# Reading a minibinder interface on a ParB/Sulfiredoxin domain

The target is a bacterial ParB/Sulfiredoxin domain-containing protein: MAKAKVKKIKWLADVEGHDYPAAESYLTLLYPQEKVAEMIARFKNAAIVQFKAKDIFRASRLSLLGVSNSHVEKDREKIKKGKSLSPLLLARDEQTGRVVIADGYHRMCAIYEFNEDAFIHCKII

The starting binder has 64 residues: NLLERLEAQLQYINERYLRRIDAAEDAIEDGEVDEEEGFRRIEEIIREQRRETQEAWRAYEAQQ

Predicted structure:
Amino acid sequence: MAKAKVKKIKWLADVEGHDYPAAESYLTLLYPQEKVAEMIARFKNAAIVQFKAKDIFRASRLSLLGVSNSHVEKDREKIKKGKSLSPLLLARDEQTGRVVIADGYHRMCAIYEFNEDAFIHCKII
Amino acid sequence: NLLERLEAQLQYINERYLRRIDAAEDAIEDGEVDEEEGFRRIEEIIREQRRETQEAWRAYEAQQ
Repeated sequence: MAKAKVKKIKWLADVEGHDYPAAESYLTLLYPQEKVAEMIARFKNAAIVQFKAKDIFRASRLSLLGVSNSHVEKDREKIKKGKSLSPLLLARDEQTGRVVIADGYHRMCAIYEFNEDAFIHCKII
Repeated sequence: NLLERLEAQLQYINERYLRRIDAAEDAIEDGEVDEEEGFRRIEEIIREQRRETQEAWRAYEAQQ
């Protein structure tokens, strides 16, 4: 049997520091500022966990962006070059019963096109 | 302080389990196990990580 071509997604052991301000900027569109500050503090102290890409998508109810999106294509190139990705930042929204992707949506789209069963490394609060 | 100790413990947990998950993925890529067995191993590693992480948080909360 030819060896199956299994694409290995490389992850950093922790979220890159500049991702927290990016998540904060997005979250302030959804939640009051004091709640966002609390959420960012919780992210910084959260453990890394894993969920399958397809499960995150179903829980988020978002549409996929394809390779024509320039940000998704950049993340695809990182995967092809074996560069490590920053874990995603996810938040459970109890009011809507959805998962909010506070950071990493384009990374997840890129990974999903590669393998919907891939485990996404993330922090979830 | 207690929070700093928790942060160090979580970082240690993250690093150890990342290495174990990477090793399981390498075993799939190298053909030592098939994908079904490899993903089963990864799922078990993830469950173990979740338990250890929960224990770290419970210990921190008990000392608050």

Two binder helices meet the site. Helix 1 lies against the target's loop residues Lys8, Trp11, Ala13 and Ile48, while helix 2 reaches the target's strand residues Gln50, Lys52 and Phe119. Every structure and outcome here is computed, and none is measured.

Each candidate makes substitutions in the running best, initially the starting binder, and is compared with it.

## 1. Positions 25 and 26

With Glu25 to Arg and Asp26 to Asn, the predicted grip on the target loosens. Both acids meet the target's Lys8, Asp26 through a salt bridge. The variant has no reliable placement, plausibly because it removes both negative charges and puts a positive one beside the lysine.

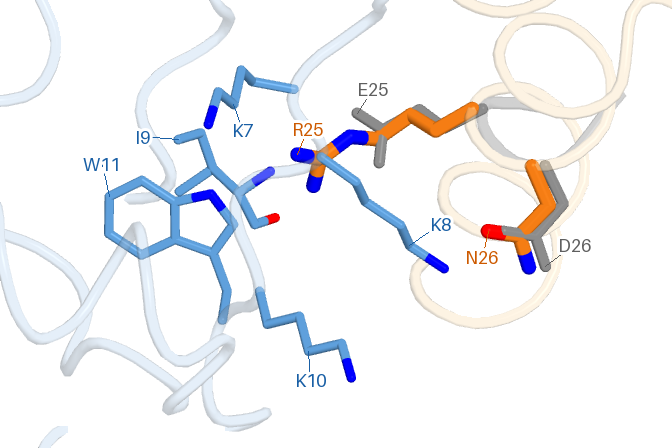
Glu25 to Arg and Asp26 to Asn, overlaid on the earlier pose near target Lys8, with old side chains gray, new ones orange and target residues blue. Each close-up shows one of several predicted models, with close polar atoms joined by dashes; a bond that most other predictions lack is treated as absent in the text.

## 2. Positions 22 and 39

Should Asp22 become Ser and Phe39 become Leu, recognition is expected to deteriorate. Asp22 rests against the target's Lys8, while Phe39 only grazes its Asn115 and Phe119. The new contacts are uncertain, but losing an acid near the lysine may matter.

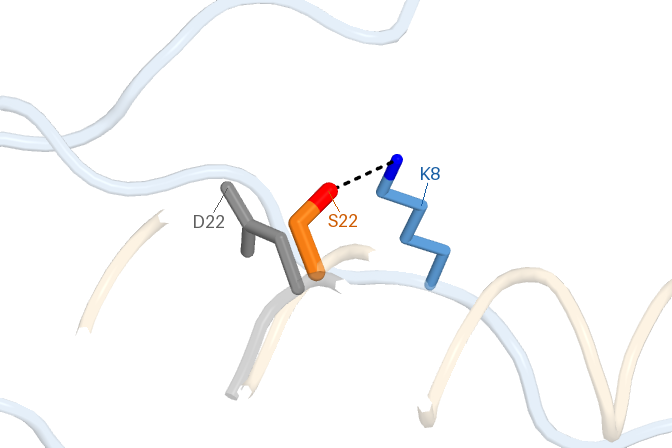
Asp22 to Ser beside target Lys8.

## 3. Positions 14 and 25

With Asn14 to Ser and Glu25 to Ala, predicted affinity sinks below the running best. The original side chains touch the target's Ile48 and Lys8, respectively. No dependable complex emerges, and the shorter replacements may fall short of those partners.

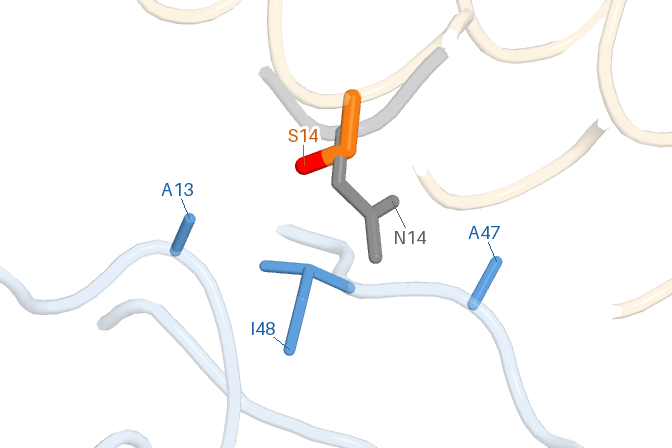
Asn14 to Ser, overlaid on the earlier pose near target Ala13, Ala47 and Ile48.

## 4. Positions 7, 18, 29 and 31

For Glu7 to Ala, Leu18 to Val, Glu29 to Ala and Gly31 to Ala, the model expects binding to fall. Only Leu18 has substantial contacts, with the target's Trp11 and Ala13. Valine is shorter and less suited to helices, making it a suspect, though the variant's placement is unresolved.

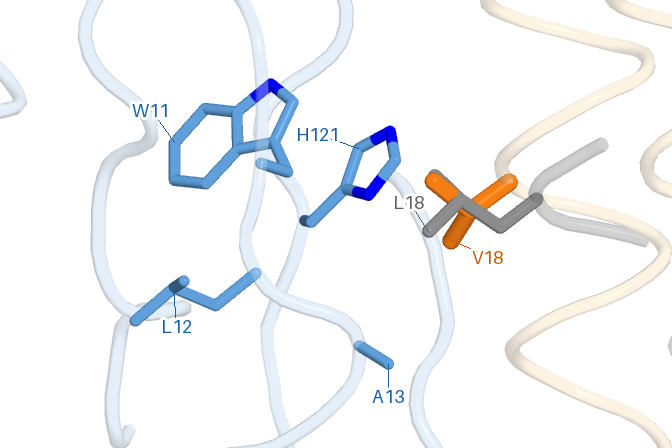
Leu18 to Val near target Trp11 and Ala13.

## 5. Positions 3, 25, 28 and 35

All told, the variant with Leu3 to Met, Glu25 to Ala, Ile28 to Leu and Glu35 to Gln is predicted to bind more weakly. Glu25 touches the target's Lys8 and Glu35 its Val6, while the other two contribute little contact. Removing acids near this lysine-rich stretch may explain why docking becomes uncertain.

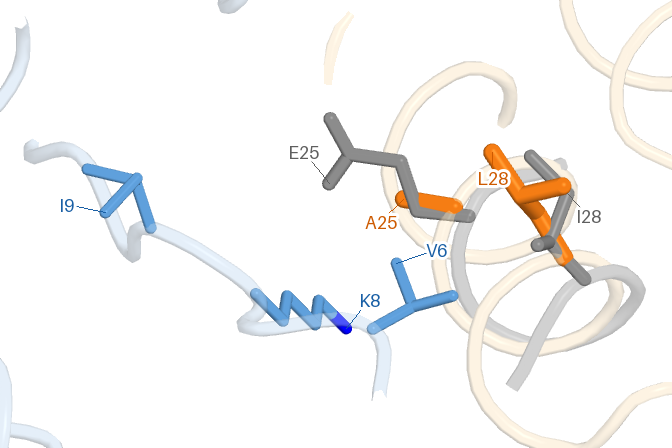
Glu25 to Ala and Ile28 to Leu, overlaid on the earlier pose near target Val6 and Lys8.

## 6. Positions 3, 10, 26 and 46

With Leu3 to Thr, Leu10 to Ser, Asp26 to Phe and Ile46 to Met, the modelled grip loosens. Phenylalanine cannot reproduce Asp26's salt bridge to the target's Lys8. Ile46's packing against the target's Gln50 and Phe119 is also at stake, and without a trustworthy pose the causes remain entangled.

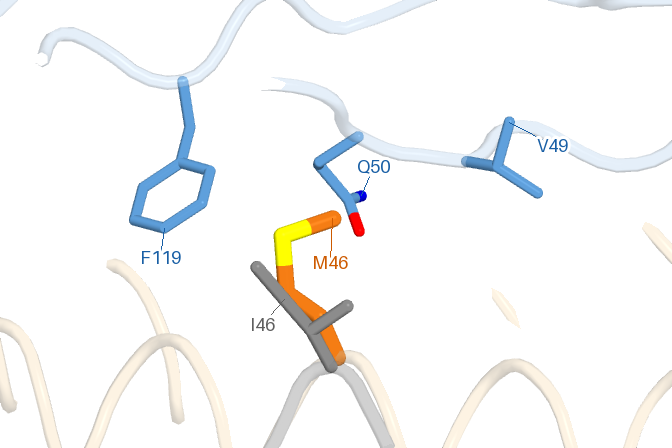
Ile46 to Met, overlaid on the earlier pose near target Gln50 and Phe119.

## 7. Positions 3, 14, 18 and 43

Should Leu3 become Met, Asn14 become Glu, Leu18 become Val and Glu43 become Asp, predicted recognition deteriorates. No clear pose results. Valine again shortens the side chain facing the target's Trp11, and aspartate may not reach the target's Lys52, with which Glu43 forms a salt bridge.

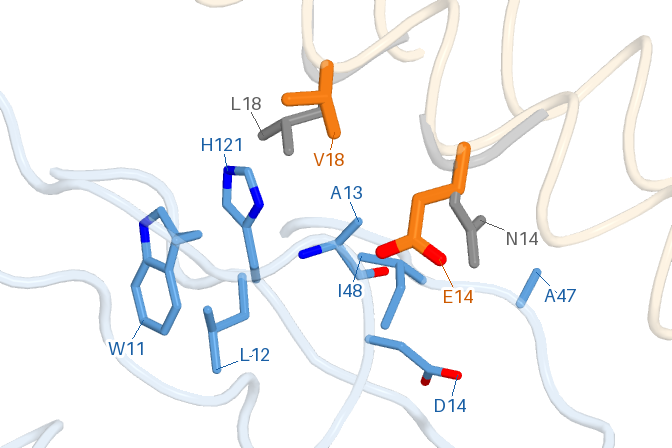
Leu18 to Val and Asn14 to Glu, overlaid on the earlier pose near target Trp11, Ala13 and Ile48.

## 8. Positions 18 and 46

With Leu18 to Phe and Ile46 to His, computed affinity drops below the running best. Rigid rings replace aliphatic groups facing the target's Trp11 and Ala13 on one side and its Gln50 and Phe119 on the other. Either ring might fit poorly, but the complex is too uncertain to tell.

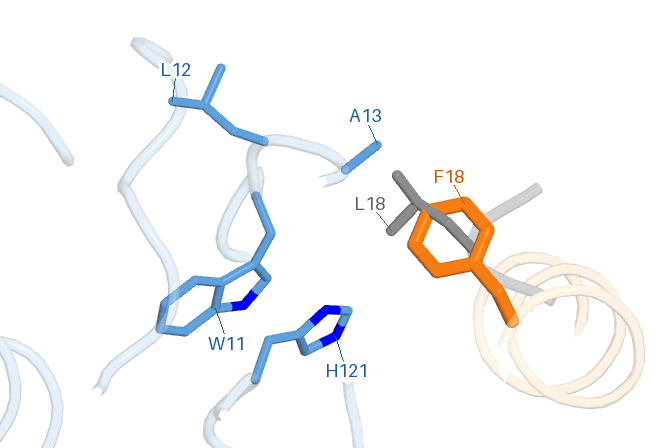
Leu18 to Phe near target Trp11 and Ala13.

## 9. Positions 29 and 40

For Glu29 to Asp and Arg40 to Ala, binding is expected to fall. Glu29 merely brushes the target's Lys8, and Arg40 has no persistent partner on the target. These contacts do not explain why the variant fails to settle.

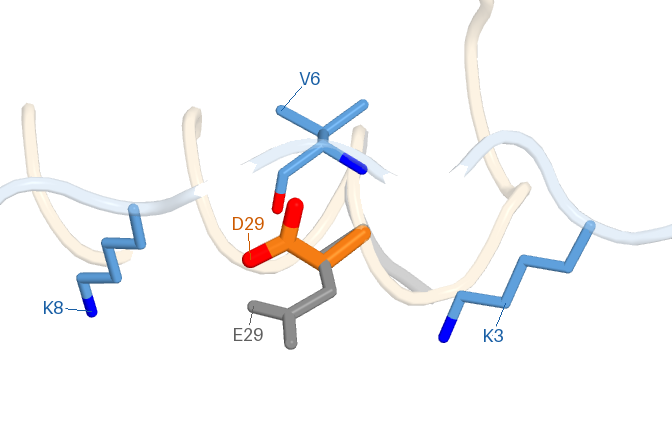
Glu29 to Asp, overlaid on the earlier pose near target Lys3, Val6 and Lys8.

## 10. Positions 39, 46, 49 and 54

All told, the variant with Phe39 to Leu, Ile46 to Asn, Gln49 to Ser and Gln54 to Arg is predicted to bind far more strongly. It becomes the running best, with all four substitutions carried forward.

The binder shifts on the site. Leu39 packs against the target's Phe119, which Phe39 only skimmed. Asn46 gives up isoleucine's contact with that ring, but touches the target's Val49 and hydrogen-bonds to its Gln50. Ser49 loses glutamine's hydrogen bonds to the target's Gln50 and Ile48 backbone, and Arg54 makes no lasting contact. On helix 1, Asn14 moves from the target's Ile48 to its Ala13 and Asp14, and Ile21 reaches its Gln50.

Smaller side chains may let the helices seat better, although no single substitution can take the credit.

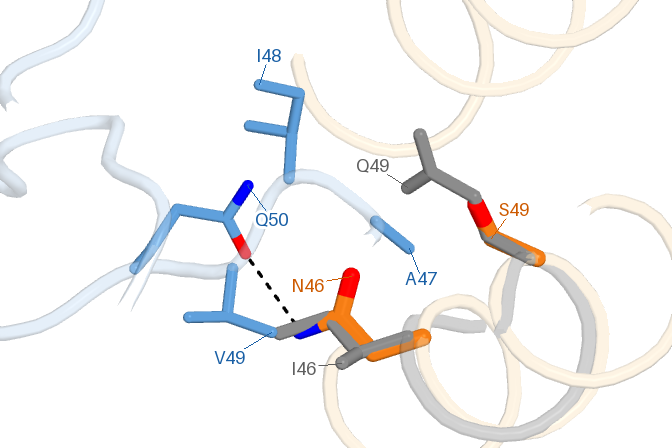
Ile46 to Asn and Gln49 to Ser near target Ala47, Ile48, Val49 and Gln50, with the old binder overlaid on the new pose.

## 11. Positions 17 and 21

With Tyr17 to Phe and Ile21 to Ser, the predicted grip tightens greatly. Both substitutions enter the running best.

Tyr17 has no stable target contact, whereas Phe17 nestles against the target's Ile48, Val49, Gln50 and His121. Losing the hydroxyl plausibly makes the ring easier to bury. Ser21 replaces isoleucine's packing on the target's Gln50 with a hydrogen bond, and may also make room for the ring. Meanwhile, Asn14 and Asn46 switch their hydrogen bonds to the backbone of the target's Ala13 and Gln50, respectively.

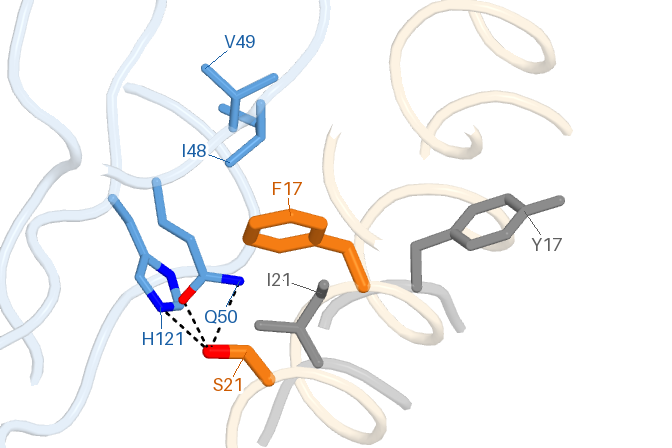
Tyr17 to Phe and Ile21 to Ser beside target Ile48, Val49, Gln50 and His121.

## 12. Positions 14 and 40

Should Asn14 become Tyr and Arg40 become Ala, recognition is expected to deteriorate sharply. Asn14 bonds to the backbone of the target's Ala13, while Arg40 has no regular target contact. The new pose is unreliable, and a bulky ring in place of the small amide is the likelier cause.

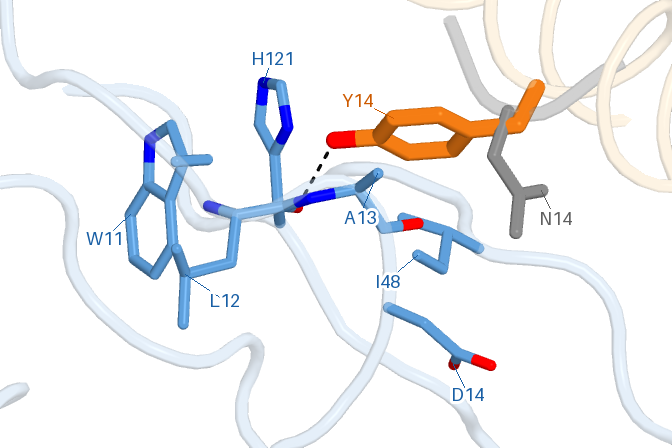
Asn14 to Tyr near target Ala13, Asp14 and Ile48.

## 13. Positions 15, 17, 22 and 46

With Glu15 to Asp, Phe17 to Leu, Asp22 to Ser and Asn46 to Lys, predicted affinity sinks far below the running best. No convincing pose remains. Leucine may underfill the ring's place beside the target's Ile48 and His121, and a long, charged lysine seems a poor replacement for Asn46 at the target's Gln50 backbone.

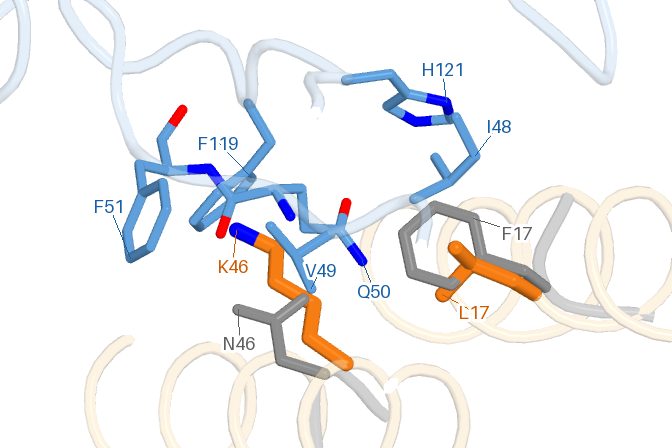
Asn46 to Lys and Phe17 to Leu, overlaid on the earlier pose near target Ile48, Val49, Gln50 and His121.

## 14. Positions 17, 21, 39 and 46

For Phe17 to Tyr, Ser21 to Ile, Leu39 to Gln and Asn46 to Ile, the model expects binding to fall steeply. Three positions revert, and the placement becomes doubtful. Neither isoleucine side chain can hydrogen-bond to the target's Gln50, and glutamine offers a less hydrophobic partner to its Phe119.

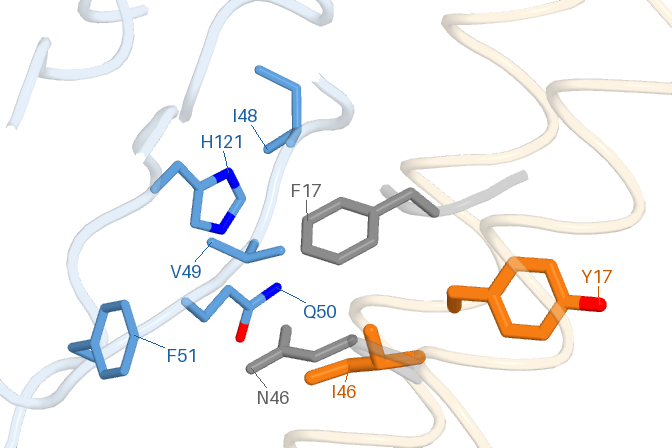
Phe17 to Tyr and Asn46 to Ile near target Ile48, Val49, Gln50 and His121.

## 15. Positions 14 and 32

All told, the variant with Asn14 to Tyr and Glu32 to Asp is predicted to bind far more weakly. Tyr14 packs against the target's Ala13, Asp14 and Ile48, but the backbone hydrogen bond disappears. Position 32 stays clear of the target, while binder Glu35 approaches the like-charged target Asp117. The added packing apparently does not compensate.

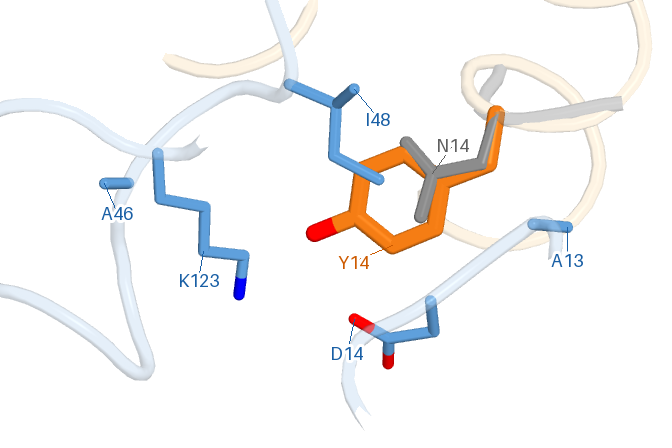
Asn14 to Tyr beside target Ala13, Asp14 and Ile48.

## 16. Positions 14, 17, 35 and 49

With Asn14 to His, Phe17 to Gln, Glu35 to Gln and Ser49 to Phe, the computed grip loosens greatly. By now Glu35 forms a salt bridge with the target's Lys52, and Ser49 bonds to its Ile48 backbone. The replacements can keep neither interaction, and they also remove the packed Phe17 ring. Any of these losses could explain the unsettled pose.

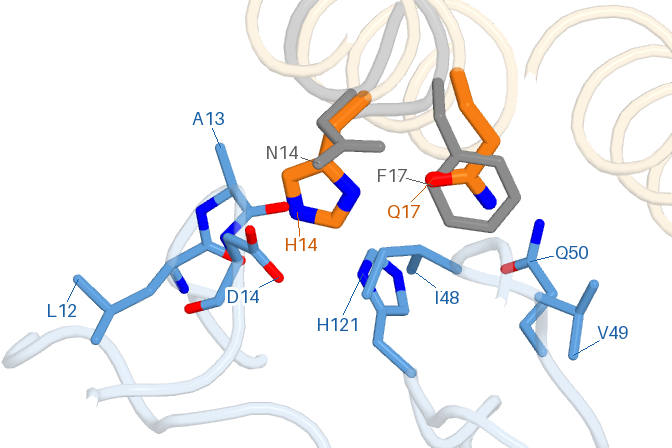
Phe17 to Gln and Asn14 to His, overlaid on the earlier pose near target Ala13, Ile48 and His121.

## 17. Positions 14 and 50

Should Asn14 become Tyr and Arg50 become Leu, predicted recognition deteriorates severely. Binder Arg50 touches the target's Val49 but lies near its positive Arg92. Removing that repulsion might seem helpful, yet no credible pose forms. Tyr14 fares badly alongside three different substitutions, which suggests it is the problem.

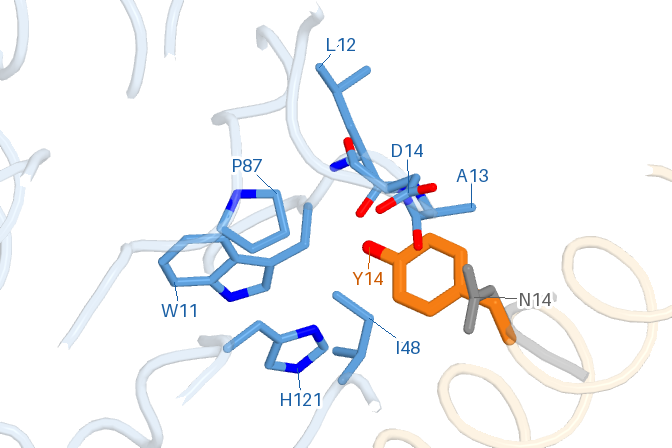
Asn14 to Tyr, overlaid on the earlier pose near target Ala13, Asp14 and Ile48.

## 18. Positions 9, 17, 21 and 39

With Gln9 to Glu, Phe17 to Tyr, Ser21 to Leu and Leu39 to Met, modelled affinity sinks far below the running best. Gln9 has no steady target partner, and Leu39 lies against the target's Phe119. The new contacts are unresolved, but restoring the ring's hydroxyl and losing serine's bond to the target's Gln50 plausibly undo the fit from candidate 11.

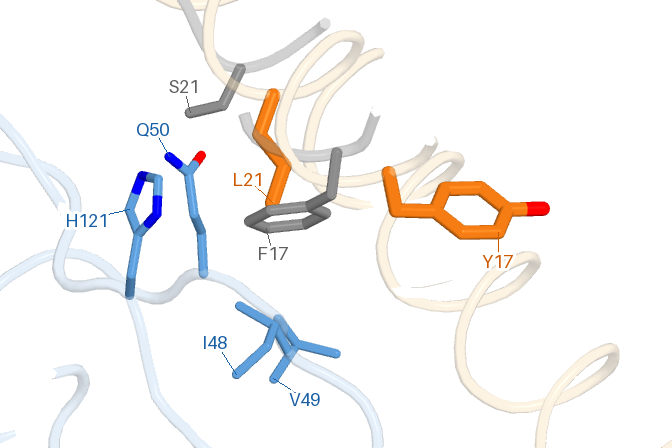
Phe17 to Tyr and Ser21 to Leu near target Ile48, Val49, Gln50 and His121.

## What this target wants

The overall best is candidate 11, predicted to bind far more strongly than the start: NLLERLEAQLQYINERFLRRSDAAEDAIEDGEVDEEEGLRRIEEINRESRRETREAWRAYEAQQ

It carries Phe17, Ser21, Leu39, Asn46, Ser49 and Arg54.

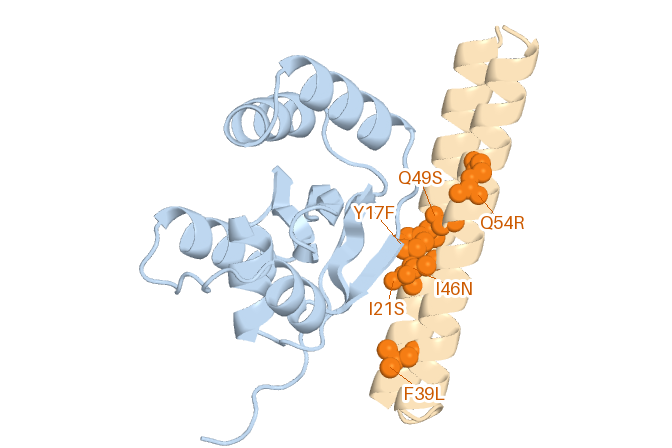
The final complex, with the target pale blue, the binder pale orange and side chains that differ from the start as orange spheres.

The predictions favor hydrophobic packing from binder Phe17 against the target's Ile48, Val49, Gln50 and His121, from Leu18 against its Trp11 and Ala13, and from Leu39 and Ile42 against its Phe119.

Around these, they favor compact polar side chains. Binder Ser21 bonds to the target's Gln50, while Asn14, Asn46 and Ser49 bond to the backbone of its Ala13, Gln50 and Ile48. Acids suit the edges, with binder Asp22 and Asp26 facing the target's Lys8 and Glu35 facing its Lys52.

The predictions discourage a ring at binder position 14, replacing Phe17, bulky hydrophobic groups at 21 and 46, and removing acids near the target's lysines. Every candidate changes several residues, so these preferences remain inferences from combinations.